Substitutions in an antibody Fv against a DUF4296 domain

A glutamate on a target helix sat at the centre of this site, ringed by antibody side chains. The target was a DUF4296 domain-containing protein from Bacteroidota. All structures and outcomes here were computed, and none was measured at the bench.

Target: MEIMQEKDSRSIARIYLFSAFIFCSSIITGCFEDPRDSANIVAPSGIIAKDSFVLLLSDIQLIEAASKNRVWRNDDVKKRLGEAYLEVFEKYSVSKEEFETSHAWWWSHPVAMKSVLLEVTENLSQLEAER

Starting Fv: VH: EVQLQQPGPVLVKPGPSVKISCKASGFTFTRYNIHWVKQSHGKSLEWIGLVFPEDGVTYYNQQFKGKATLTVDTSSSTAYMDLNSLTSEDSAVYYCTRKDPKYNGFGVWGTGTTVTVSS VL: QIVLTQSPALMAASPGEKVTITCSVSSSVGSTFLHWYQQKSETSPKPWIYGTSNLASGVPVRFSGSGSGTSYSLTISSMEAEDAATYYCQQSNSFPRTFGGGTKLEIK

H: and L: mark the binder's heavy and light chains, each numbered sequentially; unprefixed residues are the target's. In the starting model that glutamate, Glu90, formed salt bridges with H:Lys99 and L:Arg97, hydrogen-bonded to H:His35, and lay against H:Leu50, H:Phe52 and L:Phe95. Each variant was built on and compared with the baseline, the best design up to that point.

1. H:N33G replaced an asparagine that grazed Glu90, and L:F33P a ring resting on Lys91 and Tyr92. Predicted affinity sank far below the baseline, and no reliable pose emerged. Lost packing or altered loop shapes could have been responsible, since glycine loosens a backbone and proline constrains it.

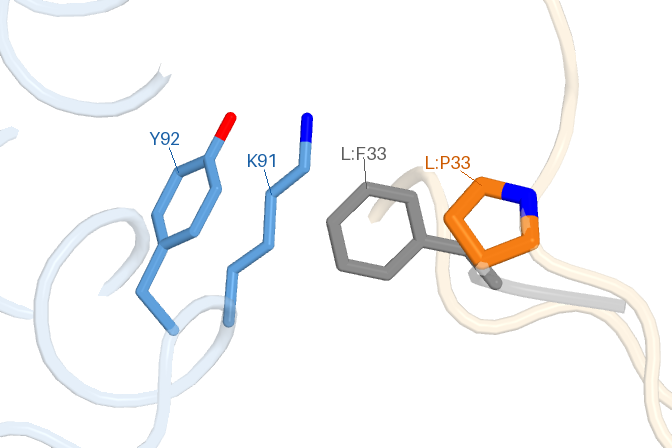
L:F33P near Lys91 and Tyr92, overlaid on the earlier pose, with the old side chain gray, the new one orange and target residues blue. Each close-up shows one of several predicted models, with close polar atoms joined by dashes; only those that persist from model to model count as bonds in the text.

2. H:N33A shortened the same asparagine, while H:K99H replaced the lysine holding Glu90 by both carboxylate and backbone. The pair was a large setback for predicted binding, and the Fv could not be placed with confidence. Histidine is shorter than lysine and mostly uncharged, but either substitution may have done the damage.

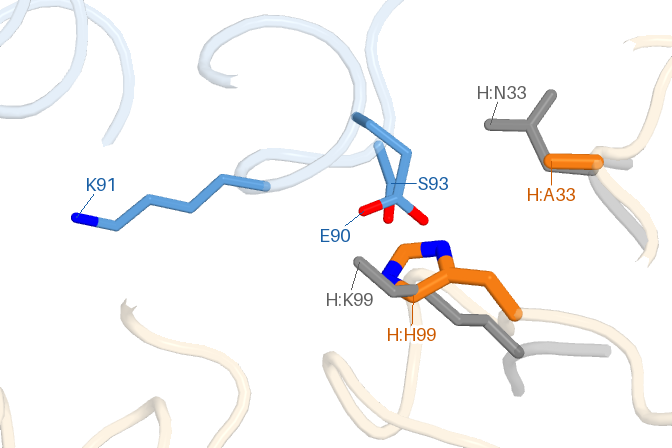
H:K99H and H:N33A near Glu90, Lys91 and Ser93, overlaid on the earlier pose.

3. L:F95Q changed a residue that packed against Glu87 and Glu90 and hydrogen-bonded to Glu87 through backbone. The computed outcome was a large loss, with no dependable pose. A flexible amide probably could not cover the glutamates' carbon stems as the ring had.

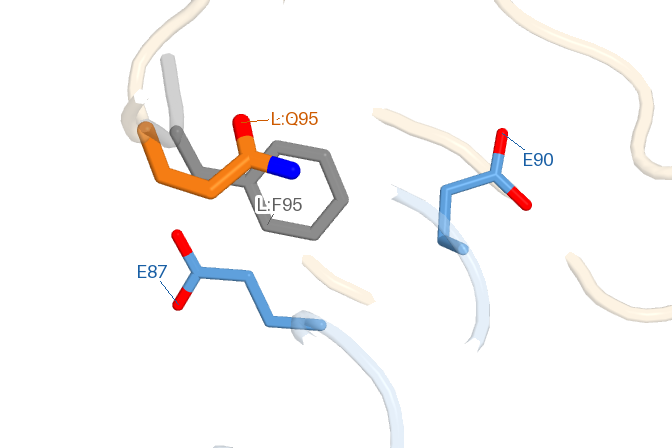
L:F95Q with Glu87 and Glu90.

4. H:Y59K replaced a tyrosine that lay on Glu83 and Leu86 and bonded to the Glu83 backbone; L:R97Y removed a salt bridge to Glu90. In silico this looked like an upgrade, and both entered the baseline. H:Lys59 formed a salt bridge with Glu87, while L:Tyr97 and H:Asn33 hydrogen-bonded to Glu90. L:Asn93 lost its bonds to Lys91, and L:Phe95 its bond to Glu87. With H:Lys99 already supplying charge, Glu90 may have suited a neutral donor better than another cation.

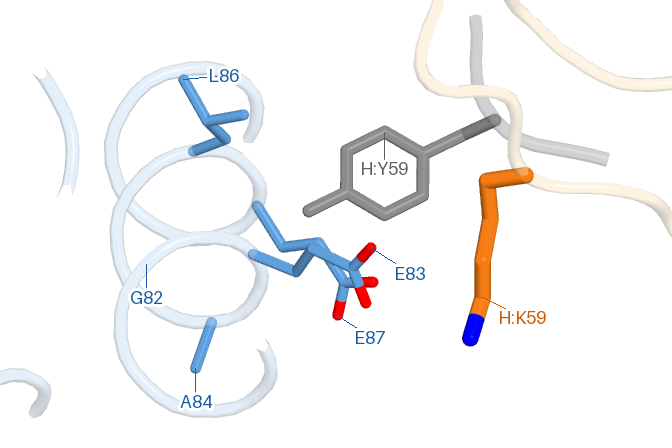
H:Y59K beside Glu83, Leu86 and Glu87.

5. H:E54D shortened a residue with no lasting target contact, and L:Y97V removed the hydroxyl bonded to Glu90. Together they lowered predicted affinity. Neither new residue engaged the target, and packing on Glu83 and Glu87 thinned. Valine's inability to hydrogen-bond to Glu90 was the likelier cause, though it was not tested alone.

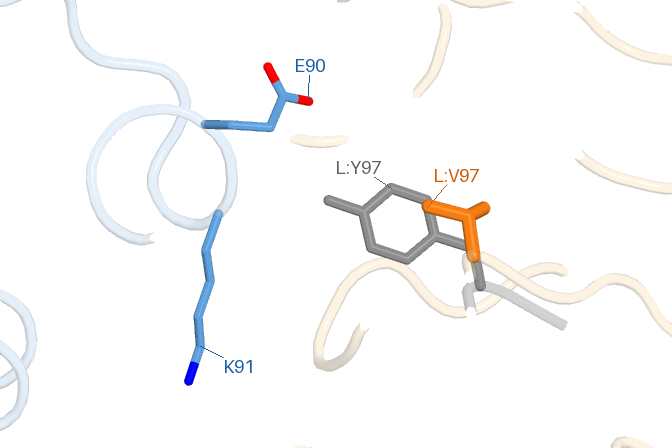
L:Y97V near Glu90 and Lys91.

6. H:K59Y restored the original tyrosine in place of the lysine paired with Glu87. Predicted affinity stayed about level, so the baseline kept lysine. The tyrosine found no stable contact, while L:Phe95 regained its backbone bond to Glu87. The salt bridge therefore seemed dispensable, pointing to L:R97Y as the main source of the gain in variant 4.

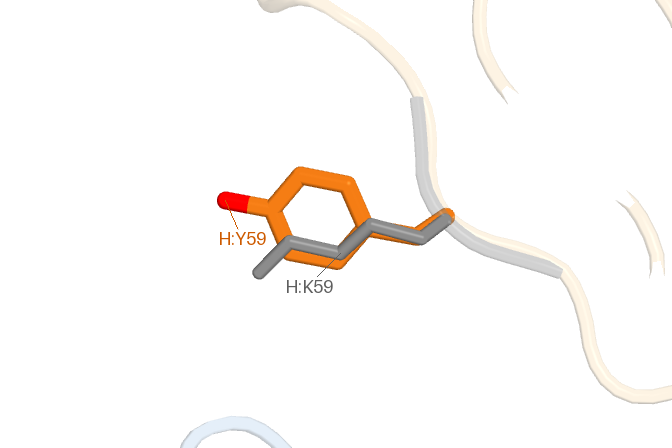
H:K59Y, with the old binder overlaid on the new pose and no target residue close enough to draw.

7. H:F52D replaced a ring lying across Leu86, Glu87 and Glu90, and H:D55Y an aspartate that brushed Leu86. This was a setback for modelled binding. The Fv docked differently, with H:Asp52 pairing with Lys96 and H:Tyr55 lying on Lys78, Gly82 and Tyr85. A carboxylate was plausibly unwelcome on the original patch of leucine and acids.

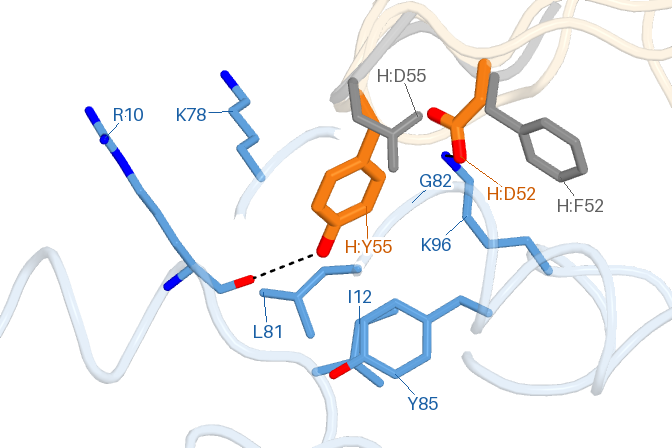
H:D55Y and H:F52D near Lys78, Gly82, Tyr85 and Lys96, with the old binder overlaid on the new pose.

8. H:N104S shortened a CDR-H3 residue that hydrogen-bonded to Ser93. The predicted result was a gain, and serine joined the baseline. It bonded to the Lys91 backbone instead. H:Arg31 gained a bond to the Ser93 backbone and packing on Val94, and H:Lys99 settled against Ser93, although some packing on Glu83 and Glu87 was lost. The smaller side chain probably let the Fv sit closer to this target loop.

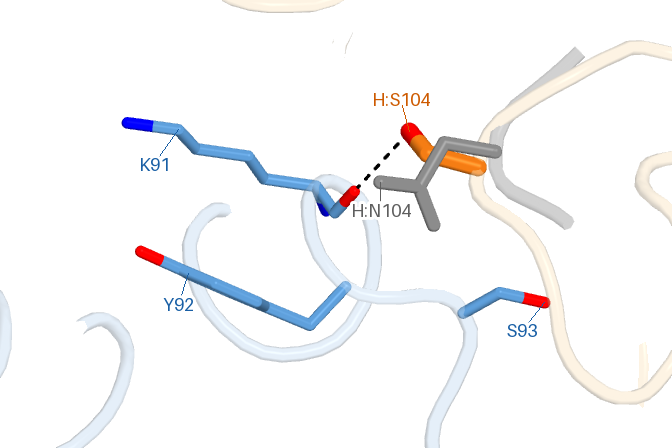
H:N104S beside Lys91, Tyr92 and Ser93.

9. H:R31N replaced an arginine that bonded to the Ser93 backbone, lay along Val94 and Ser95, and formed a salt bridge with Glu98. H:E54W enlarged a residue with no regular contact. The computed picture was a large downgrade. H:Trp54 reached Leu86, but H:Asn31 held nothing and H:Phe52 left Glu90. Asparagine presumably lacked the necessary reach and charge, though tryptophan's bulk may also have mattered.

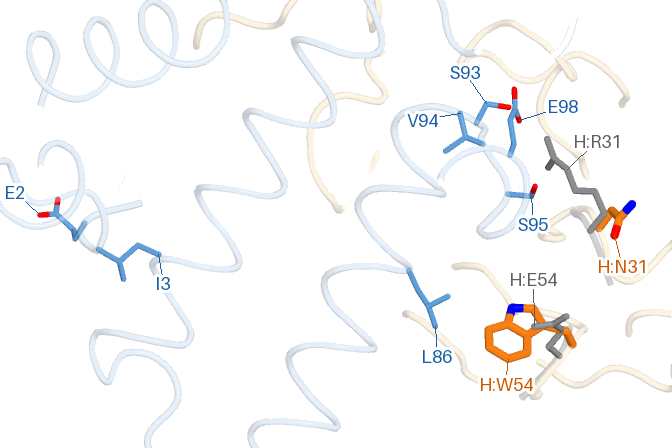
H:R31N and H:E54W with Leu86, Ser93, Val94, Ser95 and Glu98.

10. H:F52L replaced the ring on Leu86 and Glu90, and L:N93D an asparagine only skimming Lys91. The pair reduced predicted affinity. L:Asp93 gained a salt bridge and a backbone hydrogen bond with Lys91, but H:Leu52 covered only Leu86. H:Lys59 also lost its salt bridge and H:Arg31 left Val94. The new charge pair apparently did not repay these losses.

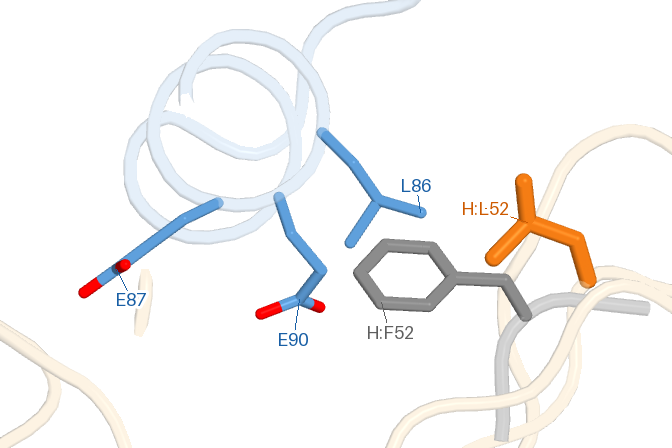
H:F52L against Leu86, Glu87 and Glu90.

11. H:K102L and H:Y103S changed CDR-H3 residues in marginal contact with Tyr92 and Ser93, respectively. Expected affinity fell far below the baseline, and no convincing pose was found. Such light contacts did not explain the result; these residues may have supported the loop's shape.

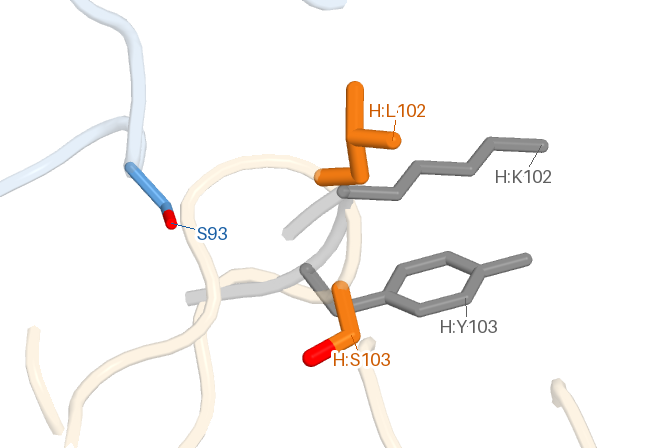
H:K102L and H:Y103S near Ser93, overlaid on the earlier pose.

12. H:E54Y changed a residue that stood clear of the target. H:K99L removed the salt bridge to Glu90, bonds to the Glu90 and Lys91 backbones, and packing on Ser93. The change was about neutral for predicted binding and was not kept. H:Tyr54 made no lasting contact and H:Leu99 only grazed Glu90. The pose had shifted, however, so the tie did not show that lysine was idle in the original arrangement.

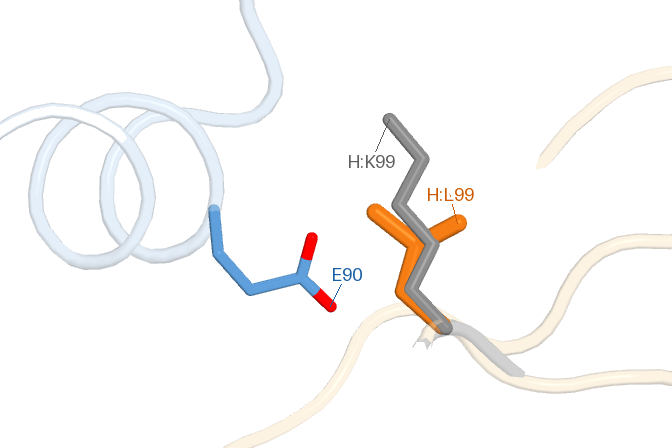
H:K99L near Glu90, with the old binder overlaid on the new pose.

13. H:V57M lengthened a valine that no longer held the target, and H:D100H replaced an aspartate whose backbone bonded to Ser93. The modelled outcome was a gain, and both were carried forward. H:Met57 packed on Glu83 and Leu86, while H:His100 kept the backbone bond. Longer nonpolar reach and less negative charge near an acidic surface could each have helped.

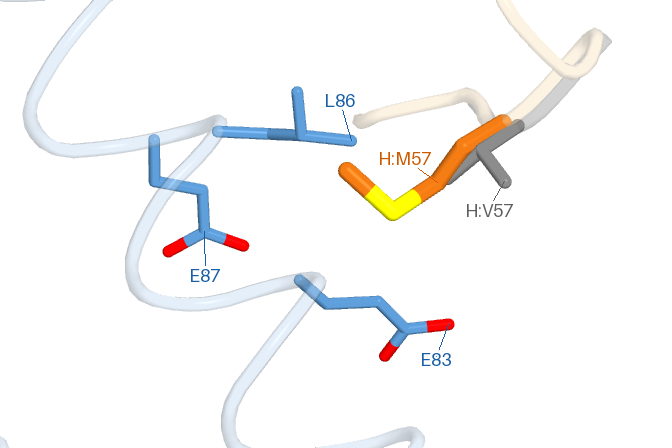
H:V57M with Glu83, Leu86 and Glu87.

14. H:R31K swapped the arginine on Ser93, Val94 and Glu98 for another cation; L:S92E altered a serine at the fringe of Lys91. In silico, this was a large downgrade. H:Lys31 lost the arginine's contacts, and L:Glu92 still only brushed Lys91. H:Leu50 came off Glu90, and H:Lys99 lost its bond to Lys91. Charge alone seemed insufficient at H:31, although the added acid may have contributed.

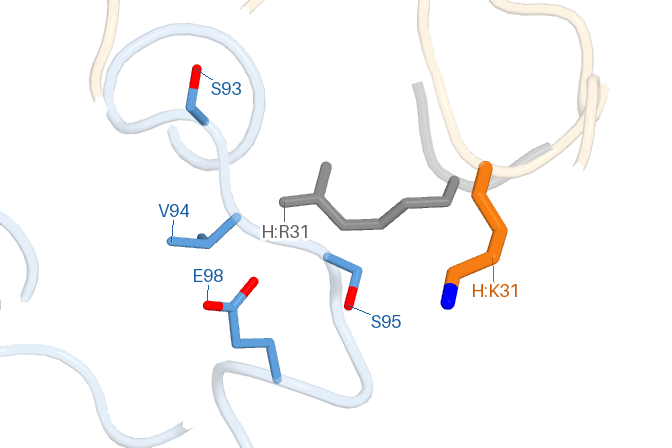
H:R31K near Ser93, Val94, Ser95 and Glu98.

15. H:R31Y alone replaced that same arginine on Ser93, Val94 and Glu98. It sharply lowered predicted affinity. Tyrosine made no steady contact and H:Lys99 again lost Lys91, despite new contacts from H:Glu54 to Met1 and from the H:Tyr103 backbone to Ser93. Arginine's long stem and broad, charged tip probably let it engage the loop and Glu98 together.

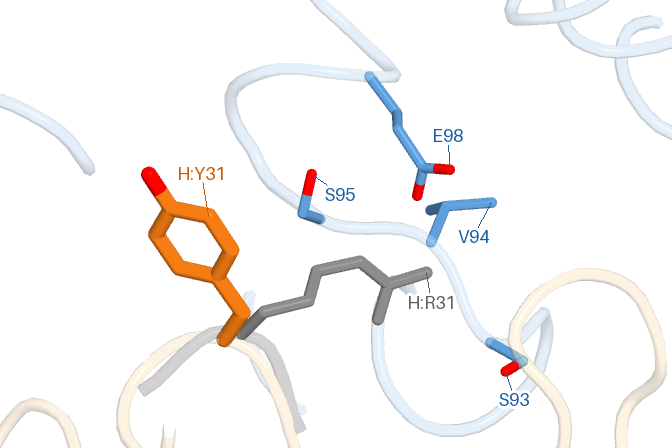
H:R31Y near Ser93, Val94, Ser95 and Glu98.

16. H:Y103T replaced a tyrosine lightly touching Ser93, and L:F95R the ring on Glu87. Predicted affinity dropped far below the baseline. H:Thr103 made a backbone bond to Ser93 and L:Arg95 a salt bridge with Glu87, but H:Asn33 lost its bond to Glu90, and H:Lys99 and H:Ser104 lost theirs to Lys91. Losing either ring may have unsettled the central network.

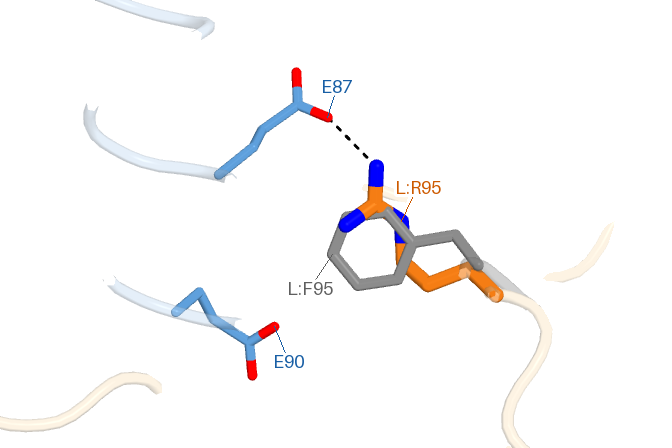
L:F95R with Glu87 and Glu90.

Variant 13 was the best design overall, carrying H:V57M, H:Y59K, H:D100H, H:N104S and L:R97Y. Its predicted binding was far better than the start's, with a confidently modelled interface.

Final Fv: VH: EVQLQQPGPVLVKPGPSVKISCKASGFTFTRYNIHWVKQSHGKSLEWIGLVFPEDGMTKYNQQFKGKATLTVDTSSSTAYMDLNSLTSEDSAVYYCTRKHPKYSGFGVWGTGTTVTVSS VL: QIVLTQSPALMAASPGEKVTITCSVSSSVGSTFLHWYQQKSETSPKPWIYGTSNLASGVPVRFSGSGSGTSYSLTISSMEAEDAATYYCQQSNSFPYTFGGGTKLEIK

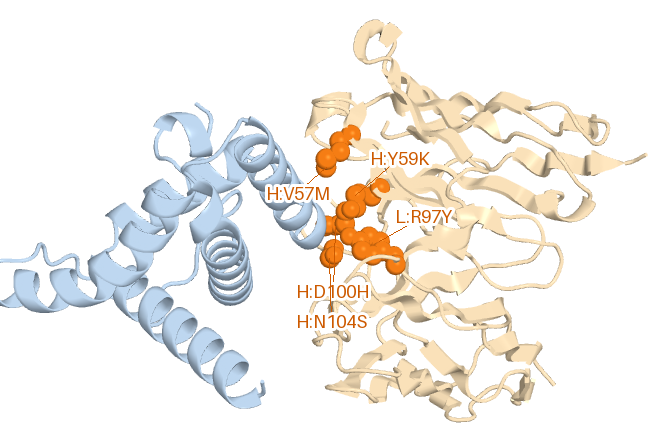
The final complex, with the target pale blue, the binder pale orange and side chains differing from the start as orange spheres.

The predictions favored surrounding Glu90 with neutral hydrogen-bond donors, at H:Asn33, H:His35 and L:Tyr97, alongside the charge of H:Lys99. They favored nonpolar cover along the helix from Glu83 to Glu90, supplied by H:Phe52, H:Met57 and L:Phe95, while the H:Lys59 salt bridge appeared optional. Toward the adjoining loop, they preferred a small serine at H:104 for the Lys91 backbone and arginine at H:31 to span Ser93, Val94 and Glu98.

The clearest things to avoid were tyrosine at H:31 and glutamine at L:95, each a large predicted loss alone. Variants that changed H:Asn33, H:Phe52, H:Tyr103 or L:Phe33 also fared worse, though always with a second substitution present. No variant that gave up a phenylalanine ring came out ahead in the predictions, even when it gained a salt bridge.